# A minibinder for a Thalassospira UPF0102 protein, substitution by substitution

The surface covered by this 65-residue minibinder was made of a helix and a neighboring strand, with tryptophans and leucines in the middle and arginines around the edge. It belonged to the target, UPF0102 protein SAMN05428964_102431 from Thalassospira.

Target sequence: MKSGRTARNAGIYERRKAERTGRRAEWVCTLWLRLCGYRILATRFRCPVGEIDIIAQKGNLIAAVEVKNRRNIYDALNALRPKQQQRIARALSTFATRIGHHGDLRFDIIAISNGWRLKHLKNAWML

Starting binder: DNENEPLSPPKIRRVVELGKEVLRMAKEAGDPGDPKFVEYIRIAREIIAEPTSENVNALKRFMLD

Structure prediction before any mutation:
């Protein structure tokens, strides 16, 4: 009885901690992009054909940025399956059409660990 | 990016605004005992006080692995 409630409360605590860690990671990634000269156009963009963690613009370029909580960039890239790559590409095309963007599109990955340290791989995959 | 080059006035405004945003977000999301948040706040204050390429690059280096 008491251990059951304690275990349930520990589960709730771990979920809330994971949610805070995820928000911190996203915040750090948007900060990084803004420091690098990008303007953040959207976060957690969703449409029927797909979803994108961060959409950022720098000049004539709009990048879809996928955030992966991984220790290194290779693990982050391997975690992004081809089906998800296609969903991101479809979502970015939808977004670009909506805002009338006719310039370049790029797909990036940011690997971030412990919510603090990151590596940014530009042009991580292509259609 | 040349660390010795002064930032342009539009970049200074953006950099100062980013520094203020870091302070605001650290207060909202932060664990005040977490040394990493303390360092974010310290560097952000330096950027706001002296919006130079050197101070911006210090934050960028802190964020990289």
């Amino acid at each position: 009885m008491k251990s059951g409630r304690t275990a349930r409360n520990a589960g709730i605590y771990e979920r809330r901690k994971a949610e805070r860690t995820g928000r911190r990671a996203e915040w750090v990634c948007t900060l990084w992009l803004r420091l690098c000269g990008y303007r953040i156009l959207a976060t957690r963009f969703r449409c029927p054909v797909g979803e994108i963690d961060i959409i950022a613009q720098k000049g004539n370029l709009i990048a879809a940025v996928e955030v992966k909580n991984r220790r290194n960039i290779y693990d982050a890239l391997n975690a992004l399956r081809p089906k998800q790559q296609q969903r991101i590409a479809r979502a970015l095309s939808t977004f670009a059409t909506r805002i009338g963007h006719h310039g370049d599109l790029r797909f990036d990955i940011i690997a971030i660990s412990n919510g603090w340290r990151l590596k940014h791989l530009k042009n991580a995959w292509m259609l | 990016d040349n660390e010795n080059e002064p930032l342009s006035p539009p970049k200074i405004r953006r950099v100062v605004e980013l520094g203020k945003e870091v302070l605001r977000m650290a207060k909202e999301a932060g664990d005040p005992g977490d040394p990493k948040f303390v360092e974010y706040i310290r560097i952000a204050r330096e950027i706001i006080a002296e919006p130079t390429s050197e101070n911006v690059n210090a934050l960028k280096r802190f964020m990289l692995d």

All structures and outcomes here were computed rather than measured, with each substitution's effect inferred from a prediction of the interface.

At the start, the binder's first helix laid L18, V22 and M25 against the target helix, and D34 in the following loop paired with target R24. The second helix met target W116, while the third helix and tail reached from target L35 across to L118. Each candidate was built on the best design so far, called the template, and compared with it.

## 1. M25V

Predicted binding to the target, given M25V, stayed level. Methionine in the binder's first helix had rested against target W27, and the smaller valine did too, so that contact apparently did not require a long side chain. The template kept M25.

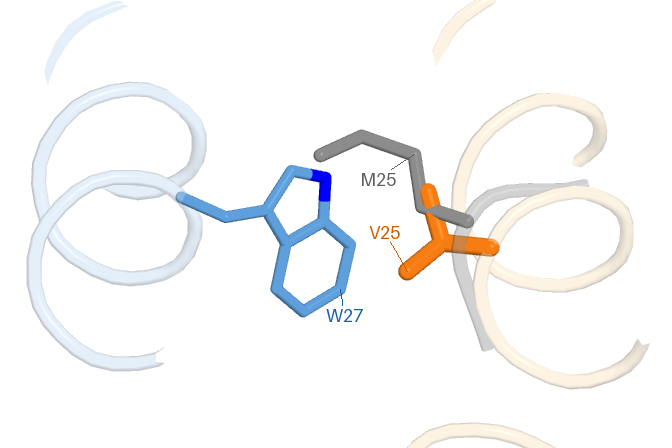
M25V beside target W27, with the old side chain in gray, the new one in orange and the target in blue. Each close-up shows one of several predicted models, with close polar atoms joined by dashes; the text counts only contacts that most of the models share.

## 2. K60I

Introduced into the binder, K60I gave a predicted affinity that was severely compromised. Lysine in the third helix had lain against target W32 and L35, whereas the candidate could not be placed reliably on the target. Lysine's flexible carbon chain may fit this surface in a way that branched isoleucine cannot.

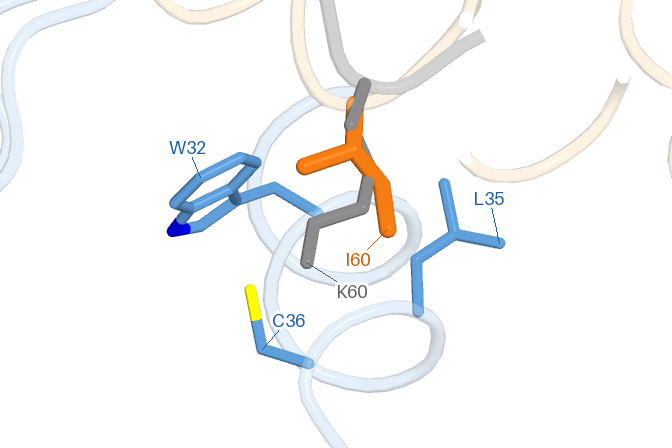
K60I with target W32, L35 and C36.

## 3. M63F

Carrying M63F, the binder formed a modelled interaction weaker than the template's. Methionine in the third helix had nestled among target V28, L31 and W32, with a backbone hydrogen bond to target L118. Phenylalanine kept all of this and added side-chain contact with target L35 and L118. The contacts did not explain the loss, though a rigid ring may fit less comfortably.

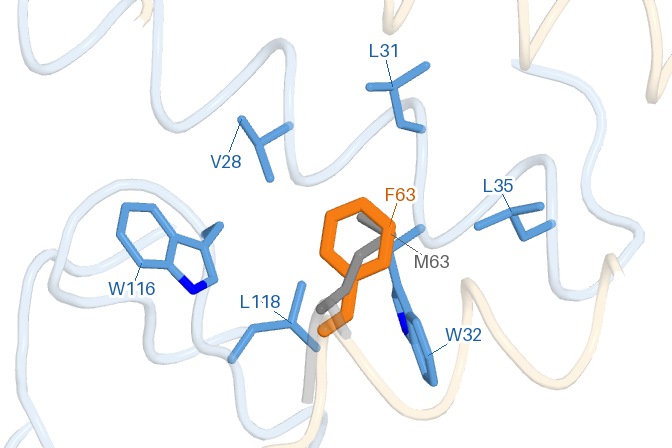
M63F among target V28, L31, W32, L35, W116 and L118.

## 4. D34I

For the binder carrying D34I, computed association was disfavored relative to the template. The loop aspartate had formed a salt bridge with target R24, while isoleucine found no lasting partner. Losing that charge pair probably outweighed a new hydrogen bond between binder D65 and target R117.

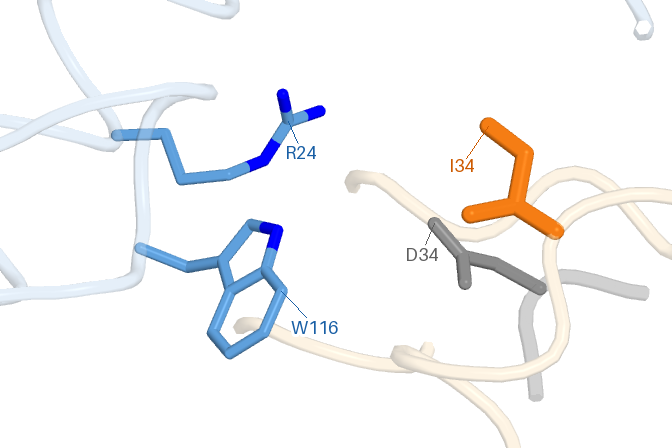
D34I near target R24 and W116.

## 5. M25F+A29Y

Under M25F+A29Y, the interaction was predicted to be essentially unaffected. Phenylalanine kept the contact with target W27 and reached R24. In the binder's loop, tyrosine only grazed target R20, R23 and R24, where alanine had made no stable contact. Neither substitution was carried forward.

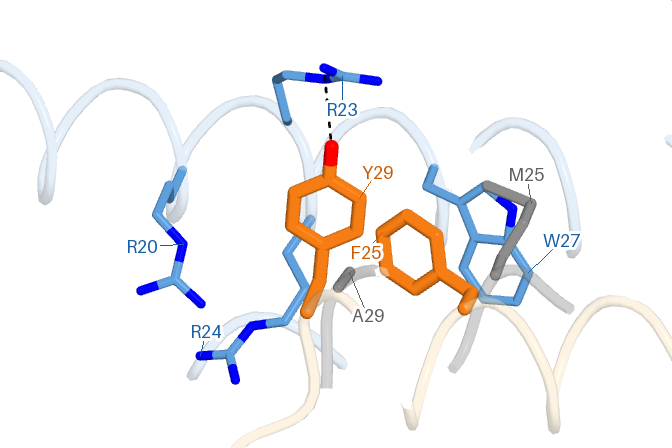
M25F+A29Y with target R20, R23, R24 and W27.

## 6. L64V

Given L64V, modelled binding held steady. Valine in the binder's tail leaned on target W32 as leucine had, and binder D65 picked up a backbone hydrogen bond with target R117. The shorter side chain seemed sufficient, but the template kept L64.

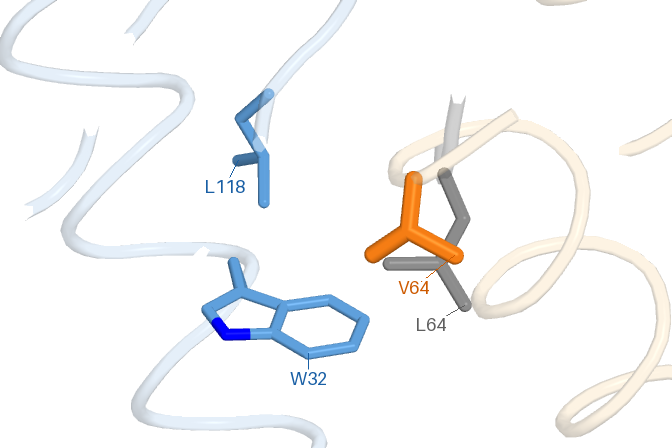
L64V beside target W32 and L118.

## 7. V22Y

Introducing V22Y compromised the expected affinity. Valine in the first helix had touched target W27 and L31, and tyrosine touched the same residues. The unchanged partners left the cause unclear, although the ring may have been too bulky for the space between the helices.

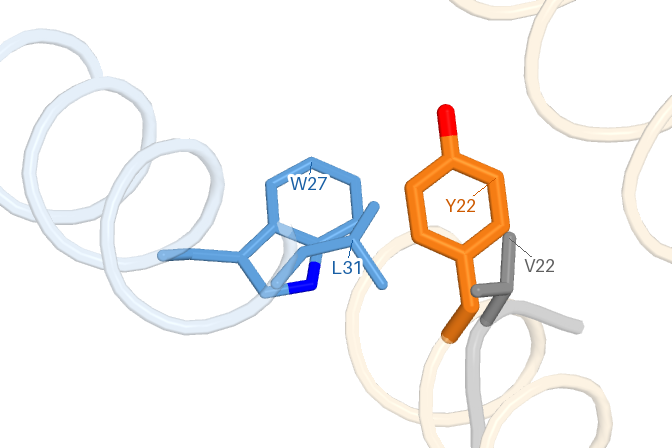
V22Y against target W27 and L31.

## 8. L64R

With L64R, the binder formed a predicted interaction that matched the template's. Arginine preserved leucine's contact with target W32. Since valine had also been tolerated, this tail position appeared forgiving of both size and charge. L64 again stayed.

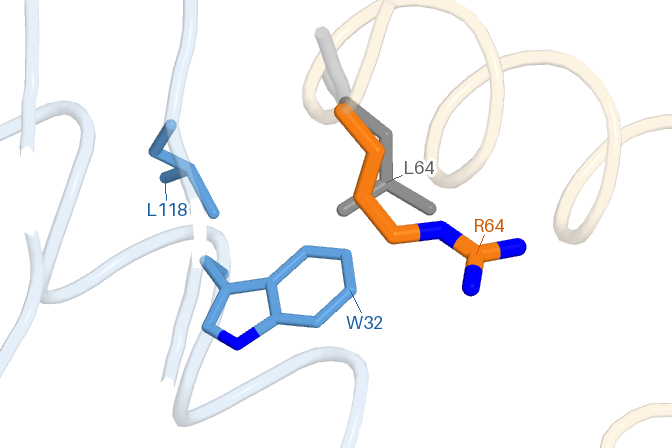
L64R beside target W32 and L118.

## 9. M63L

For the M63L binder, association was predicted to be less favorable than for the template. Leucine retained target W32 and the backbone bond to L118, whose surface it also touched, but lost V28 and L31. Binder F37 also parted from target R24. Although similarly hydrophobic, leucine probably lacked methionine's reach.

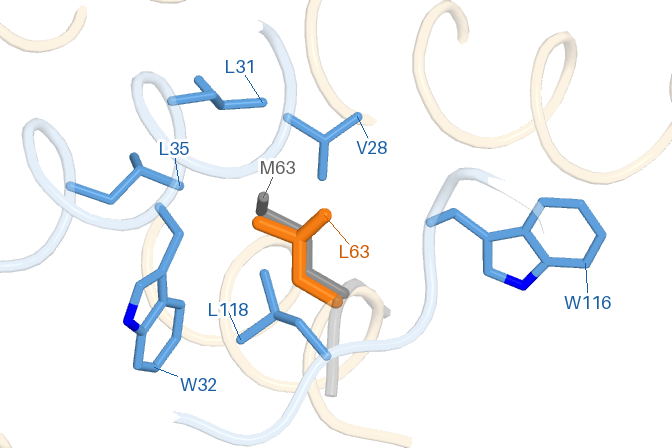
M63L among target V28, L31, W32, L35, W116 and L118.

## 10. E21A+M63D

Under E21A+M63D, the computed interaction was strongly disfavored. No dependable binding arrangement emerged. E21 in the first helix had only brushed target R34, whereas M63 had sat among target V28, L31 and W32. Putting a charge in that greasy spot was the likelier problem, but neither substitution was tested alone.

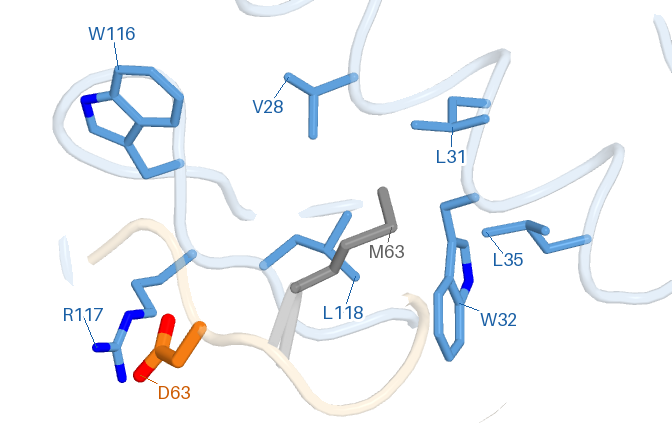
M63D, laid onto the earlier design's pose, with target V28, L31, W32, L35 and W116 to L118.

## 11. M63Y

Predicted binding dropped with M63Y. Tyrosine kept target V28, W32 and the backbone bond, and gained side-chain contact with L35 and L118, but lost L31. Binder V56 and F62 gained contacts, while V22 left target W27 and L31, and F37 left target R24. The larger ring may have shifted how the binder sat.

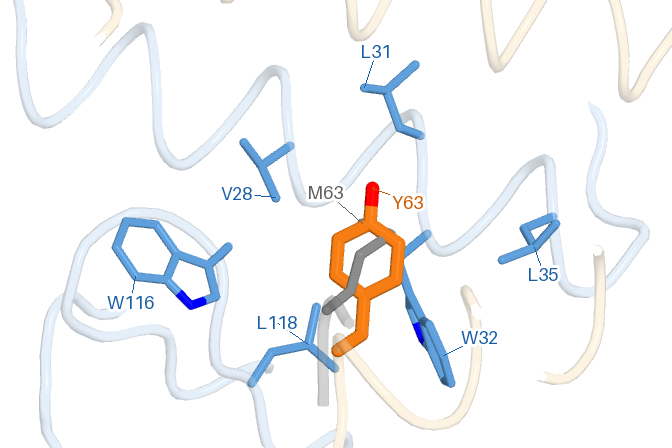
M63Y among target V28, L31, W32, L35, W116 and L118.

## 12. K11R

Introduced into the binder, K11R gave an improved predicted affinity. Lysine in the first helix had no persistent partner, but arginine hydrogen-bonded to the backbone of target R34 and L35. Binder L18 also gained contact with target L31. Arginine's broad guanidinium group probably suited the carbonyl oxygens exposed at the end of the target helix. This candidate became the template.

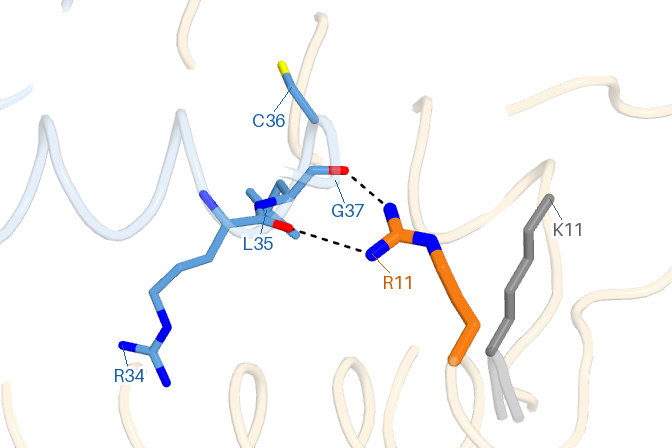
K11R with target R34, L35, C36 and G37.

## 13. M63I

Carrying M63I, the binder made a weaker modelled interaction than the new template did. Isoleucine touched target L31, W32 and L118 but missed V28. The backbone bonds from binder positions 63 and 65 to target L118 disappeared, as did binder F37's contact with target R24. Branching close to the backbone may have pushed the tail out of line.

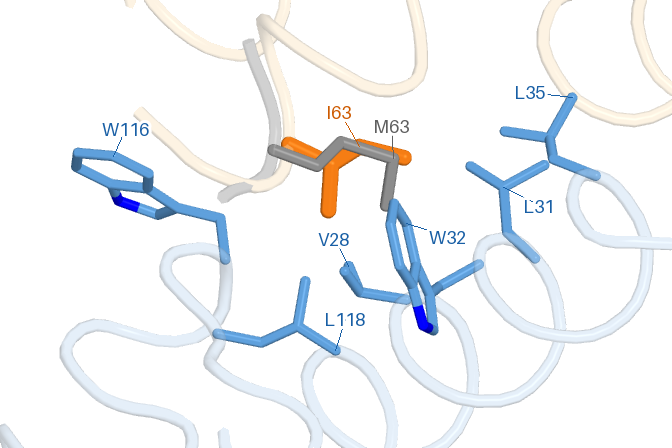
M63I among target V28, L31, W32, L35, W116 and L118.

## 14. K60L

For the binder carrying K60L, predicted association was heavily disfavored relative to the template. Lysine in this template reached target W32, L35 and C36. Leucine lost C36, and binder F37 lost target R24. These modest changes did not fully explain so large a fall, but, as with isoleucine, lysine's length or charged tip may have been missed.

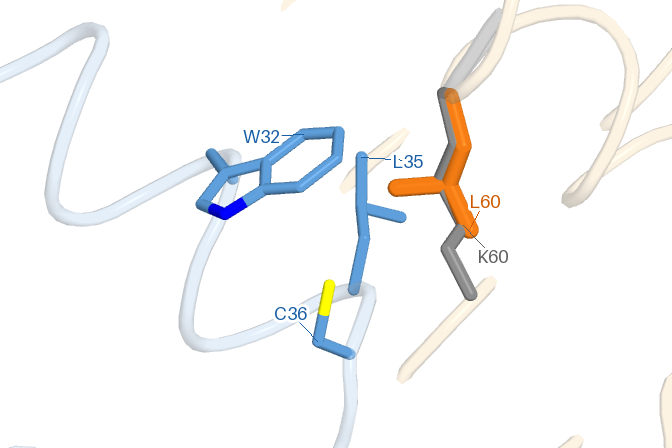
K60L with target W32, L35 and C36.

## 15. M25R+G30E

Under M25R+G30E, the interaction was predicted to be favored. Arginine maintained methionine's contact with target W27, while glutamate formed a salt bridge with target R20 from a loop position where glycine had no regular partner. The new charge pair was a plausible cause, though the two effects were not separated. Both substitutions entered the template.

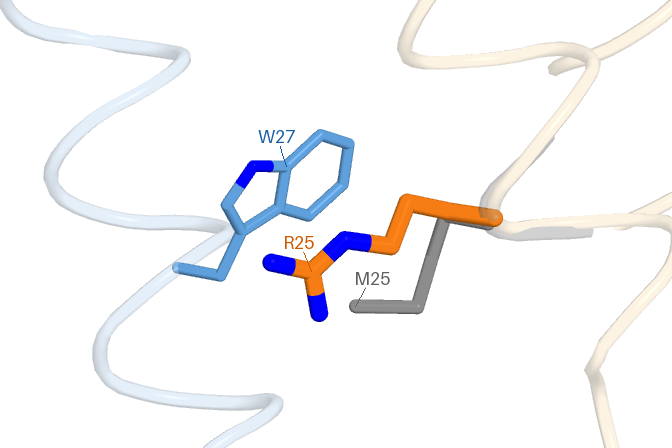
M25R against target W27.

## 16. F37M

Given F37M, computed binding remained level. Phenylalanine in this template's second helix touched target R24, and methionine touched target W116 instead. The exchange seemed an even one, and F37 was retained.

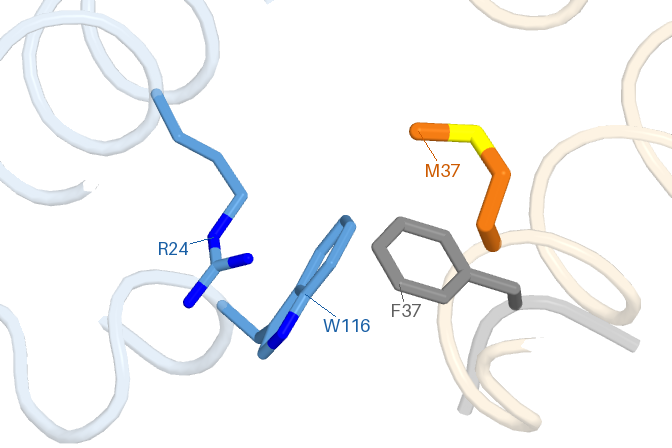
F37M with target R24 and W116.

## 17. F37W

Introducing F37W improved the modelled affinity. In place of phenylalanine's contact with target R24, tryptophan met both W27 and W116, its broad ring probably helping to bridge the target's helix and strand. Binder D31 gained a salt bridge with target R24 and binder D65 reached target K119, although binder K36 came near the like-charged target R117. This candidate became the template.

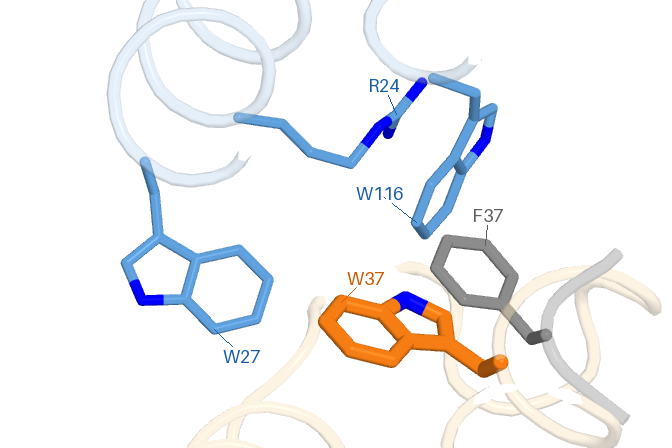
F37W with target R24, W27 and W116.

## 18. L18A

Carrying L18A, the binder formed an interaction expected to match the template's. Leucine in the first helix had pressed against target L31, R34 and L35, which alanine only skimmed. Hydrogen bonds to target R34 and R117 were also lost. New contacts from binder R11, W37 and V56 may have compensated, along with the separation of binder K36 from target R117. The template kept L18.

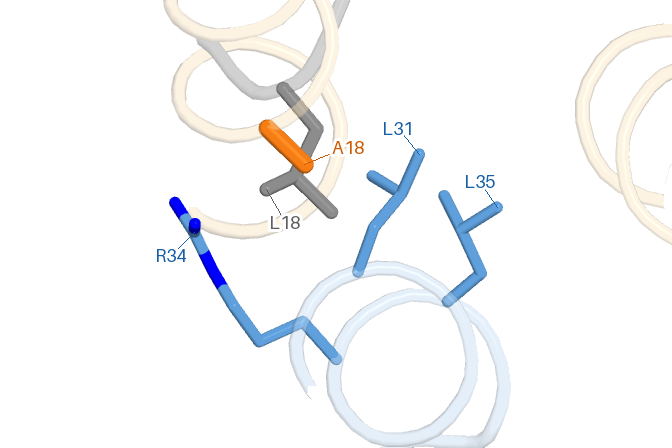
L18A with target L31, R34 and L35.

## 19. R11K+K60T

For the R11K+K60T binder, predicted association was disfavored relative to the template. Lysine at position 11 gave up the bonds to the backbone of target R34 and L35, and threonine kept target W32 and L35 but lost C36. Binder D31, Y40 and D65 also lost contacts. Earlier results at both positions suggested that either substitution could have contributed, and neither was kept.

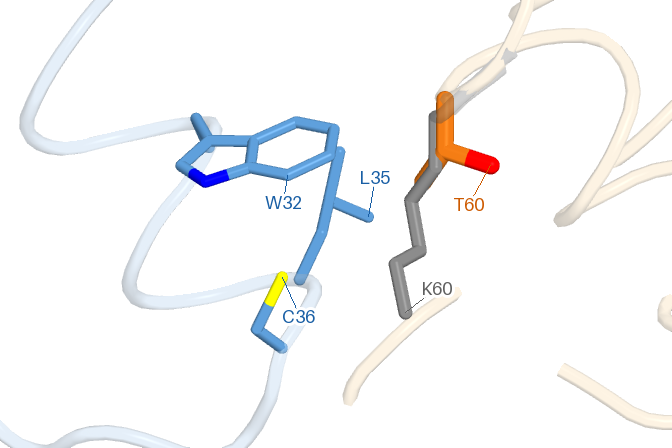
K60T with target W32, L35 and C36.

## What this target wants from a binder

The best design was candidate 17, carrying K11R+M25R+G30E+F37W. Its predicted binding was far better than that of the start, and its interface was modelled with confidence.

Final binder: DNENEPLSPPRIRRVVELGKEVLRRAKEAEDPGDPKWVEYIRIAREIIAEPTSENVNALKRFMLD

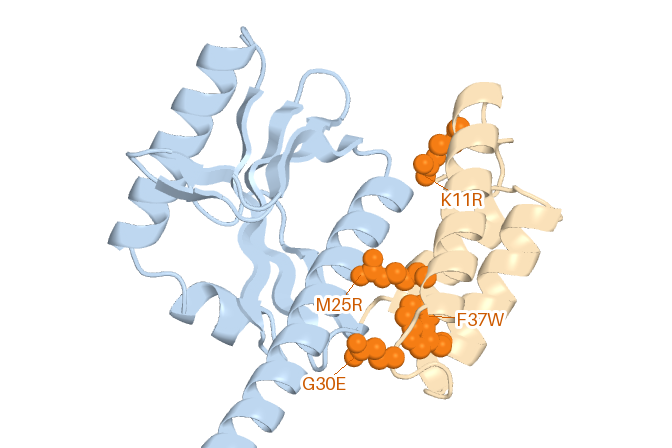
The whole final complex, with the target in pale blue, the binder in pale orange and the side chains that differ from the start as orange spheres.

At the hydrophobic center, the predictions favored long, flexible, unbranched side chains: binder M63 against target V28, L31 and W32, and binder K60 across target W32, L35 and C36. Beside them, the backbones of binder M63 and D65 paired with target L118. A large aromatic was favored at binder position 37, where tryptophan spanned target W27 and W116, while small valine did better than tyrosine at position 22.

Around the edge, the predictions favored arginine at binder position 11, bonding to the end of the target helix, and an acidic loop, with E30, D31 and D34, near target R20 and R24. Binder positions 18, 25 and 64 tolerated the replacements tried.

The predictions argued against branched or aromatic residues at position 63, and probably a charge there too, against branched hydrophobic residues at 60, and against trading the acid at 34 for isoleucine. Extra hydrophobic contact alone did not ensure better predicted binding, and the shape of each side chain appeared to matter more.